# Shaping a minibinder against a diguanylate cyclase

The binder covers a mixed surface on a diguanylate cyclase from Paludibacterium denitrificans: a helix rich in charged side chains, nearby loops, and a largely hydrophobic sheet with an exposed edge. The 82-residue binder lays helices against this surface and pairs a short strand with that edge.

Target sequence: MCNKAHLLFIDLDGFKPINDQLGHEAGDQALIEVARRLKCTVGKNDFIGRLGGDEFVVILTQTTDHEDALSMARTLISAISIPMHILSAKIPRTLGASIGIVAISPGARNSNHDTDRSRSRNVSSETLG

Starting binder: ESEFRKSAKFEAKMIKEGKPHGYKDSEKLKELKSMSDEELVDYLEKDLKEAKKEFGEADAFYGPPKSIFLGIIFNALSLLHQ

A model of the two together, with the target as the first chain:
């Protein structure tokens, strides 16, 4: 069985208007809620990174093929799209997300080691929005 | 009252009323629905505070050390540009 790691590059849609209309404290609250939703949606062996303002990256370590990664990406977009309460607003706010998917698998079955010169040769990408 | 507690109260209401909310795990959701209203608000506020602790700063990471996480990302991006 050959597992592939998948990277999900997540860009939030609609984040700038929250900052512009409700201020940066509200924007920070929205990012925290997105992070919470990502954390409670991915598996316990998956990794999450926040890169700058409104960008997130997820590393899926337990996917077996591209369809597993697509299913998770759709689930994450769905979770992010559920309206969230942001303190300054009287009505819940809605975000969207665009997710780029990059599949990575080792090109060789050697250990990852500088002297081994092992490189990934199976890289593919897809964007969902 | 804290900002996170206000948000927790909103989310608790959505959960108890069966309206859209941010919890996808059906087993956790059963547990949340079984709590008293005050217990649920306390739990949700704590959950938000934990997320702020873990992700409140730019370049926050959950998982391997930052250098390893970024190395994985940069290798993937470099291969796409080739």

All structures and binding effects here are computed, and none is measured. Each trial makes one or more swaps in the template, the best binder so far, and only improvements carry forward.

## 1. Phe10Tyr

Compared with the template, Phe10Tyr is predicted to preserve affinity. Either ring rests against target His85 and Pro92, so the added hydroxyl appears to contribute little. Phe10 stays.

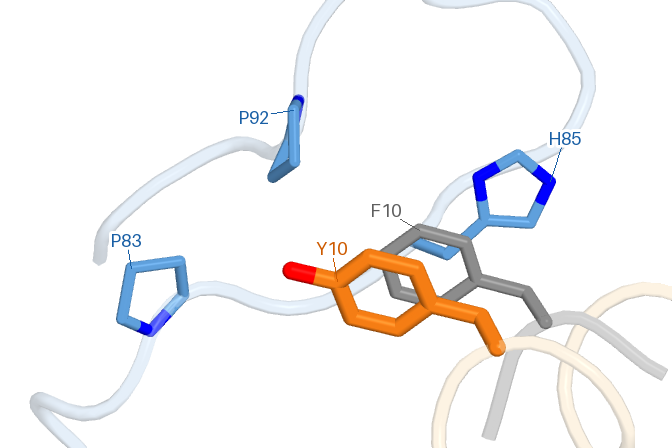
Phe10Tyr beside target Pro83, His85 and Pro92, with the old side chain gray, the new one orange and target residues blue. Here and below, any dashes link polar atoms that lie close in one sampled model; a bond that most other predictions lack is treated as absent in the text.

## 2. Glu54Trp

With Glu54Trp, the binder is expected to bind worse. Its glutamate forms a salt bridge with target Lys39, which bulky, neutral tryptophan cannot replace. That loss may explain the result, though the variant cannot be placed reliably.

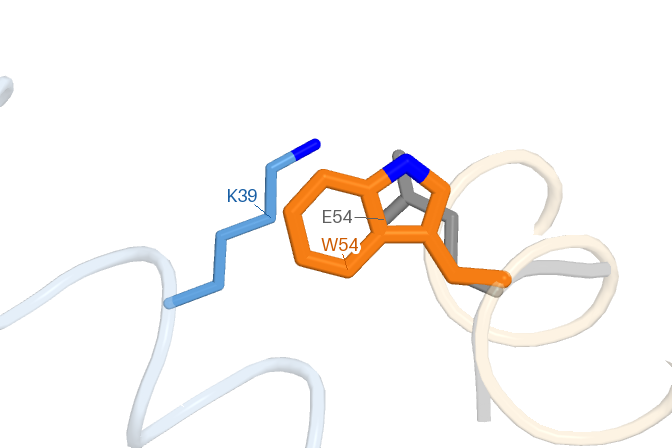
Glu54Trp beside target Lys39.

## 3. Phe55Leu

Phe55Leu seems to diminish predicted affinity. Binder Phe55 nestles against target Ala35 and Ile48, while its backbone hydrogen-bonds to target Arg50. The variant's position is uncertain, but smaller leucine probably fills this space less well.

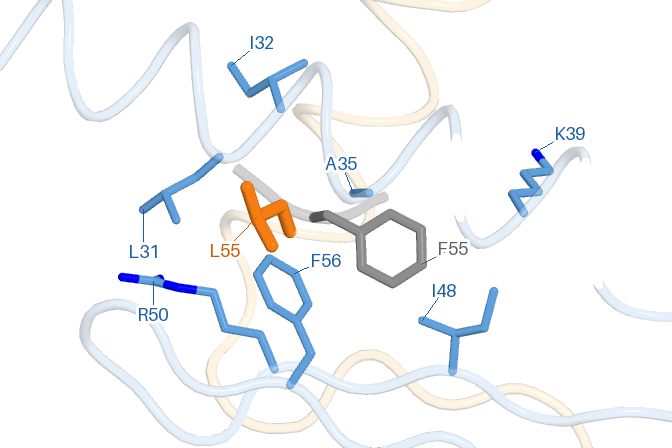
Phe55Leu among target Ala35, Ile48 and Arg50.

## 4. Pro64Arg

The binder bearing Pro64Arg underperforms the template in the prediction. Its loop proline lies against target Phe47, and no dependable arrangement emerges with arginine. A charged group may suit this nonpolar spot poorly.

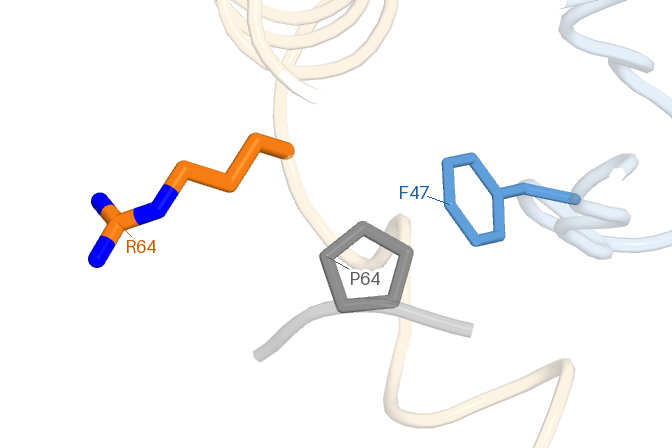
Pro64Arg, overlaid on the earlier design's pose, beside target Phe47.

## 5. Gly22Ile/Ala58Pro

Gly22Ile/Ala58Pro is predicted to enhance affinity over the template. Where glycine only grazes the surface, binder Ile22 reaches target Arg37, Cys40 and Ala79. Binder Pro58, like alanine, hardly meets the target but may stiffen its loop. The added packing is a plausible cause, although neither swap is tested alone. Both enter the template.

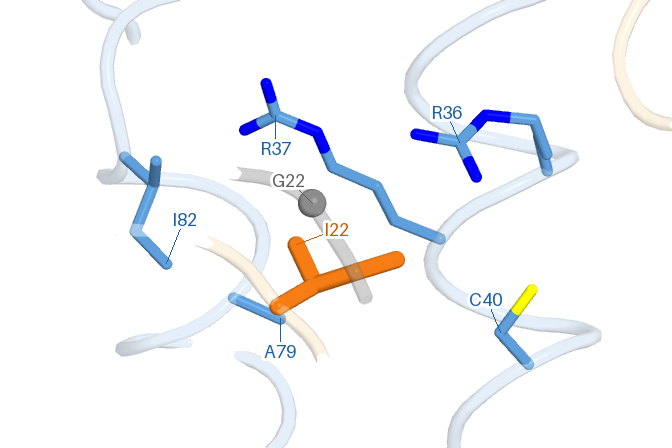
Gly22Ile near target Arg37, Cys40 and Ala79.

## 6. Glu11Leu

If Glu11Leu is made, binding is expected to be far worse. Binder Glu11 sits near the like charge of target Glu33, but also forms a salt bridge with target Arg36. The leucine variant has no trustworthy placement; the attraction probably outweighs the repulsion.

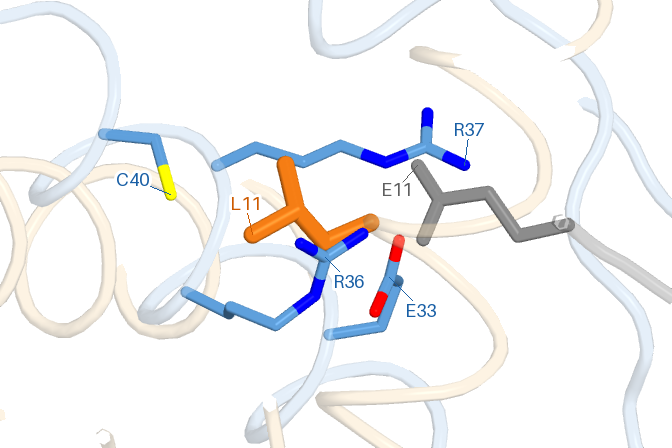
Glu11Leu, overlaid on the earlier design's pose, near target Glu33 and Arg36.

## 7. Tyr23Ala

Tyr23Ala appears to lower computed affinity. Tyrosine hydrogen-bonds to target Arg36, whereas alanine makes no lasting contact. Backbone bonds from binder Gly56 and Asp59 to target Arg50 also disappear, while binder Glu57 gains one, suggesting that the tyrosine helps seat the wider interface.

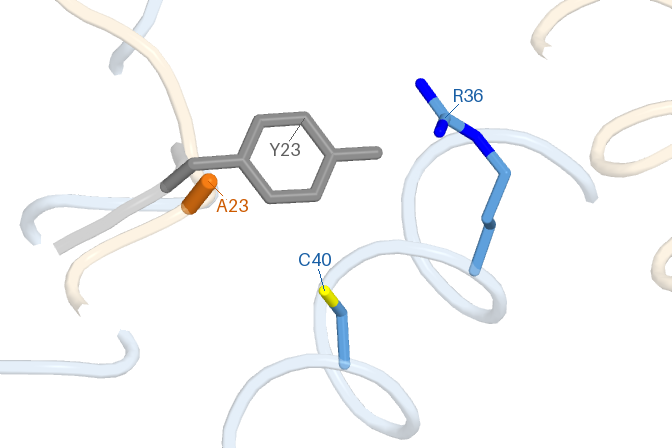
Tyr23Ala beside target Arg36 and Cys40.

## 8. Phe10Leu/Ala51Met

The binder carrying Phe10Leu/Ala51Met is predicted to fall far below the template. Binder Phe10 covers target Met84, His85 and Pro92, and binder Ala51 fits against target Arg36. Losing the ring or crowding the arginine could be responsible, but the swaps come together and the resulting structure is uncertain.

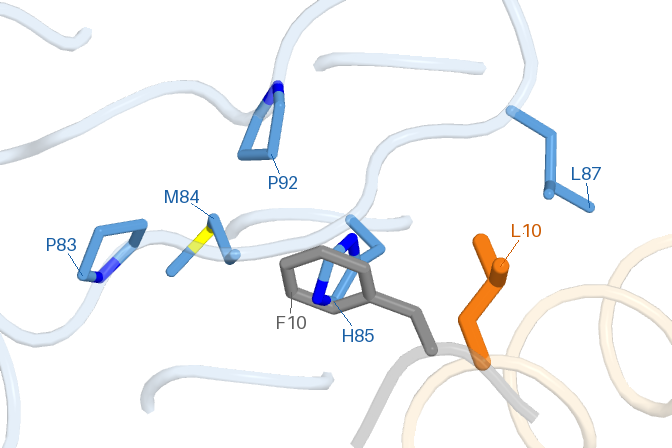
Phe10Leu near target Met84, His85 and Pro92.

## 9. Ala60Ser

Relative to the template, Ala60Ser is predicted to enhance affinity. Both residues pair backbone to backbone with target Arg50, so the contacts do not explain the gain. Serine may simply suit an exposed strand better. It joins the template.

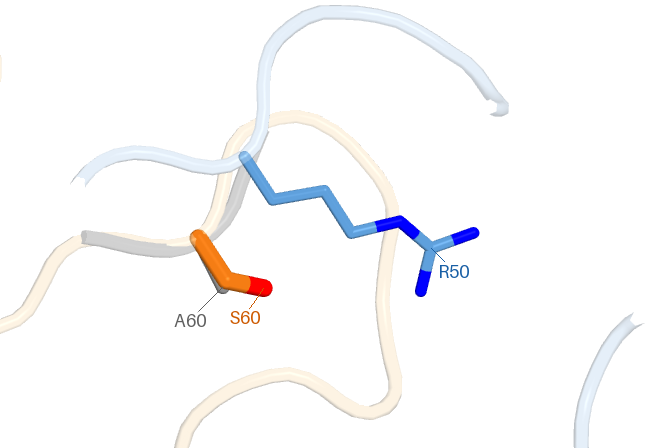
Ala60Ser beside target Arg50.

## 10. Ser7Leu

With Ser7Leu, the binder is expected to bind far worse. Serine hydrogen-bonds to target Gln29 and the backbone of target His85. Leucine's side chain can do neither and may be too large for this polar niche, though its placement is unresolved.

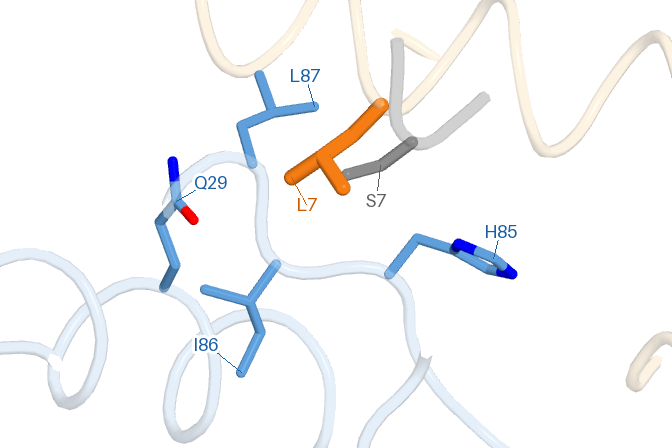
Ser7Leu near target Gln29 and His85.

## 11. Phe4Tyr/Leu48Phe

Phe4Tyr/Leu48Phe seems to leave predicted affinity intact. Binder position 4 loses its hold on target Ile32, while position 48 still leans on target Arg36. Elsewhere, binder Ser7 loses its bond to target Gln29, and binder Pro58 gains backbone bonds to target Gly52 and Gly53. These changes may cancel, and neither swap is kept.

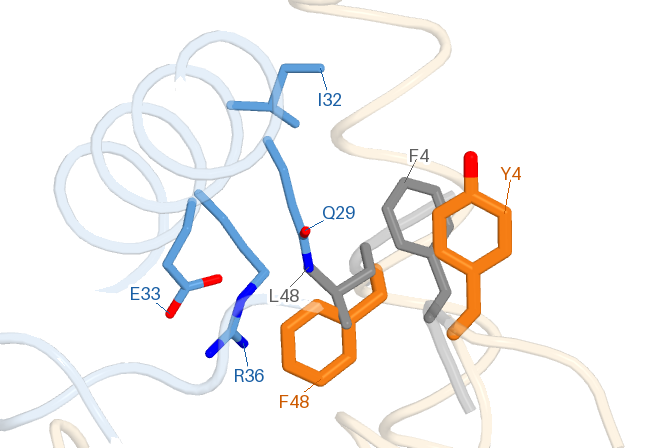
Phe4Tyr/Leu48Phe near target Gln29, Ile32, Glu33 and Arg36.

## 12. Glu54Asp

The binder bearing Glu54Asp performs like the template in the prediction. Shorter aspartate gives up packing against target Lys39 but retains the salt bridge. Alongside Glu54Trp, this suggests that charge matters more here than reach. Glu54 stays.

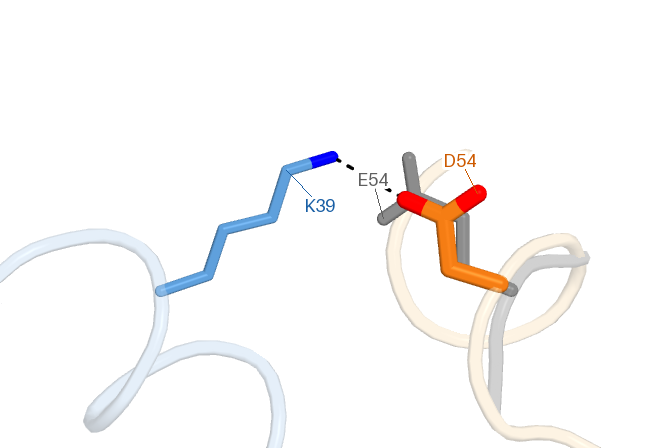
Glu54Asp beside target Lys39.

## 13. Leu44Met/Leu80Arg

Leu44Met/Leu80Arg is predicted to reduce affinity relative to the template. Binder position 44 only brushes target Arg36 either way. At position 80, arginine trades leucine's contact with target Val102 for packing on target Phe9 and a salt bridge with target Glu55. The bridge may not repay the lost hydrophobic fit, though methionine could also contribute.

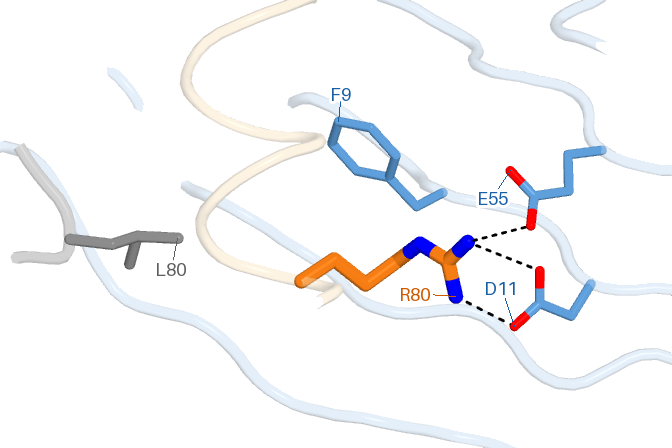
Leu80Arg near target Phe9, Asp11 and Glu55, with the old binder overlaid on the new pose.

## 14. Gly63Trp/Phe69Tyr

If Gly63Trp/Phe69Tyr is introduced, much weaker binding is expected. Binder Gly63 skims target Phe47, while binder Phe69 sits among target Phe47, Ile48, Gly49, Val57 and Ile59. No reliable complex emerges. Burying a hydroxyl could be costly, as could forcing tryptophan into a glycine's place in the loop.

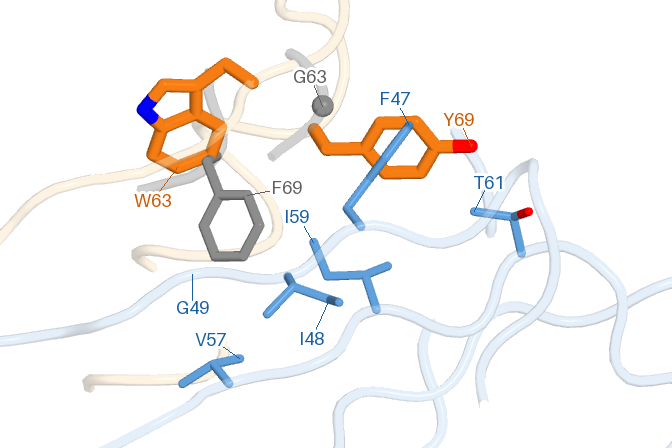
Gly63Trp/Phe69Tyr, overlaid on the earlier design's pose, near target Phe47, Val57 and Ile59.

## 15. Pro64Leu

Pro64Leu appears to raise computed affinity greatly. Leucine keeps the contact with target Phe47. Elsewhere, binder Lys6 meets target His85, and binder Asp59 loses its backbone bond to target Arg50. Given the arginine result, a flexible but nonpolar side chain may cover the target's ring best. Leu64 enters the template.

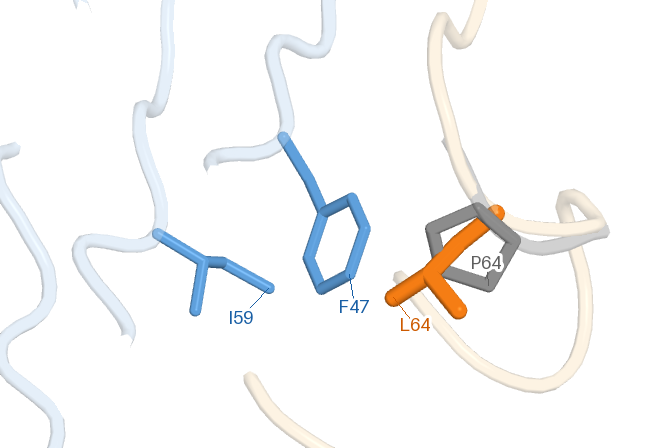
Pro64Leu beside target Phe47 and Ile59.

## 16. Phe69Trp/Ile72Tyr

The binder with Phe69Trp/Ile72Tyr is predicted to trail the template by a wide margin. Tryptophan touches the same residues as phenylalanine, and tyrosine adds target Ile104 to the existing contact with target Ile59. However, binder Asp47 loses its salt bridge to target Arg36, and binder Tyr62 leaves target Lys39. Extra bulk from either swap may unsettle the fit.

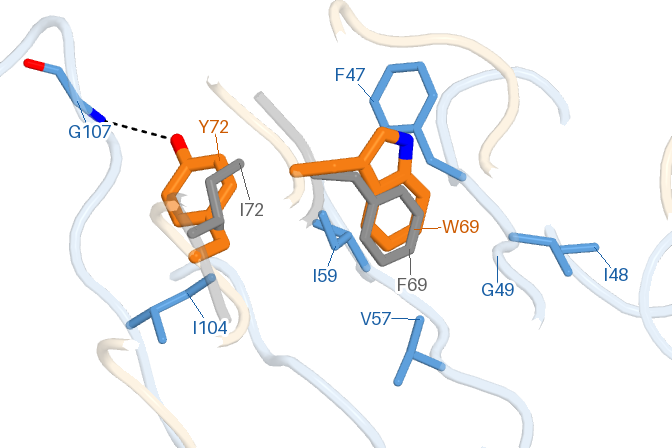
Phe69Trp/Ile72Tyr near target Phe47, Val57, Ile59 and Ile104.

## 17. Lys24Thr/Pro58Glu

Against the template, Lys24Thr/Pro58Glu is predicted to preserve affinity. Binder position 24 loses a marginal contact with target Ser78. Binder Glu58 engages more closely than proline, with a backbone bond to target Gly52 and packing on target Gly53, but no net benefit appears. Neither swap is kept.

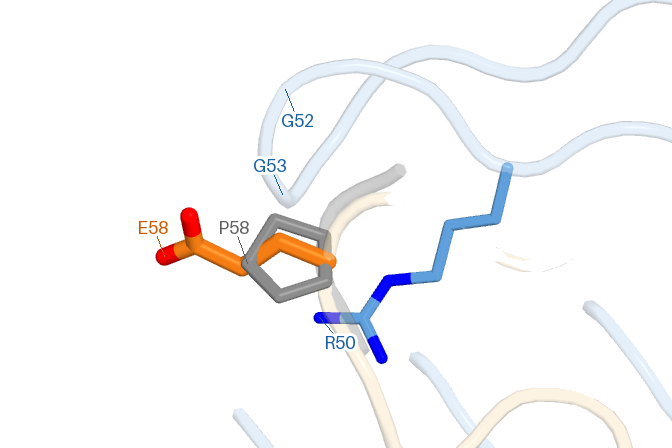
Pro58Glu near target Arg50, Gly52 and Gly53.

## 18. Asp47Glu/Glu50Pro

With Asp47Glu/Glu50Pro, binding is expected to be far worse. Binder position 47 keeps its salt bridge to target Arg36, and position 50 stays at the fringe of target Lys39. Farther away, binder Phe4, Lys6 and Ser7 lose packing. Proline lacks a backbone amide hydrogen and may distort its helix, though its effect is not isolated.

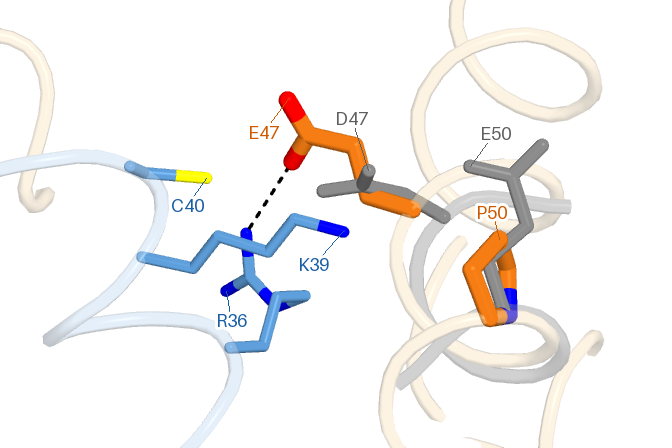
Asp47Glu/Glu50Pro near target Arg36, Lys39 and Cys40.

## What this target wants

The best design carries Gly22Ile/Ala58Pro/Ala60Ser/Pro64Leu and is predicted to bind far better than the start, with a confidently modelled interface.

Final binder: ESEFRKSAKFEAKMIKEGKPHIYKDSEKLKELKSMSDEELVDYLEKDLKEAKKEFGEPDSFYGLPKSIFLGIIFNALSLLHQ

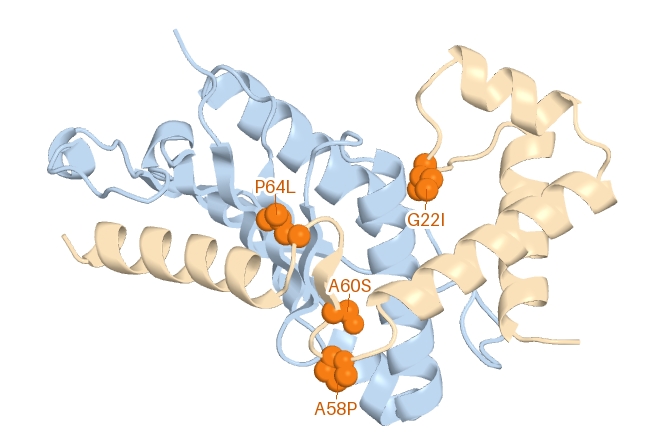
The final complex, with the target pale blue, the binder pale orange and side chains that differ from the start as orange spheres.

Over the target's sheet, the predictions favor fitted nonpolar side chains: binder Phe55 and Leu64, and probably Phe69, Ile72 and Leu80. Binder Ser60 and Tyr62 pair with the sheet's edge through their backbones. Binder Ile22, favored together with Pro58, extends packing onto the target's helices.

Around the charged helix, they favor polar partners: binder Glu11, Tyr23 and probably Asp47 for target Arg36, an acid at binder position 54 for target Lys39, and small binder Ser7 for target Gln29. An aromatic ring at binder position 10 suits the neighboring target loop.

The predictions argue against replacing those polar partners with hydrophobic residues or putting a charge beside target Phe47. Less certainly, since the evidence comes from paired swaps, they disfavor larger or more polar side chains at binder positions 69, 72 and 80, and proline within an interface helix.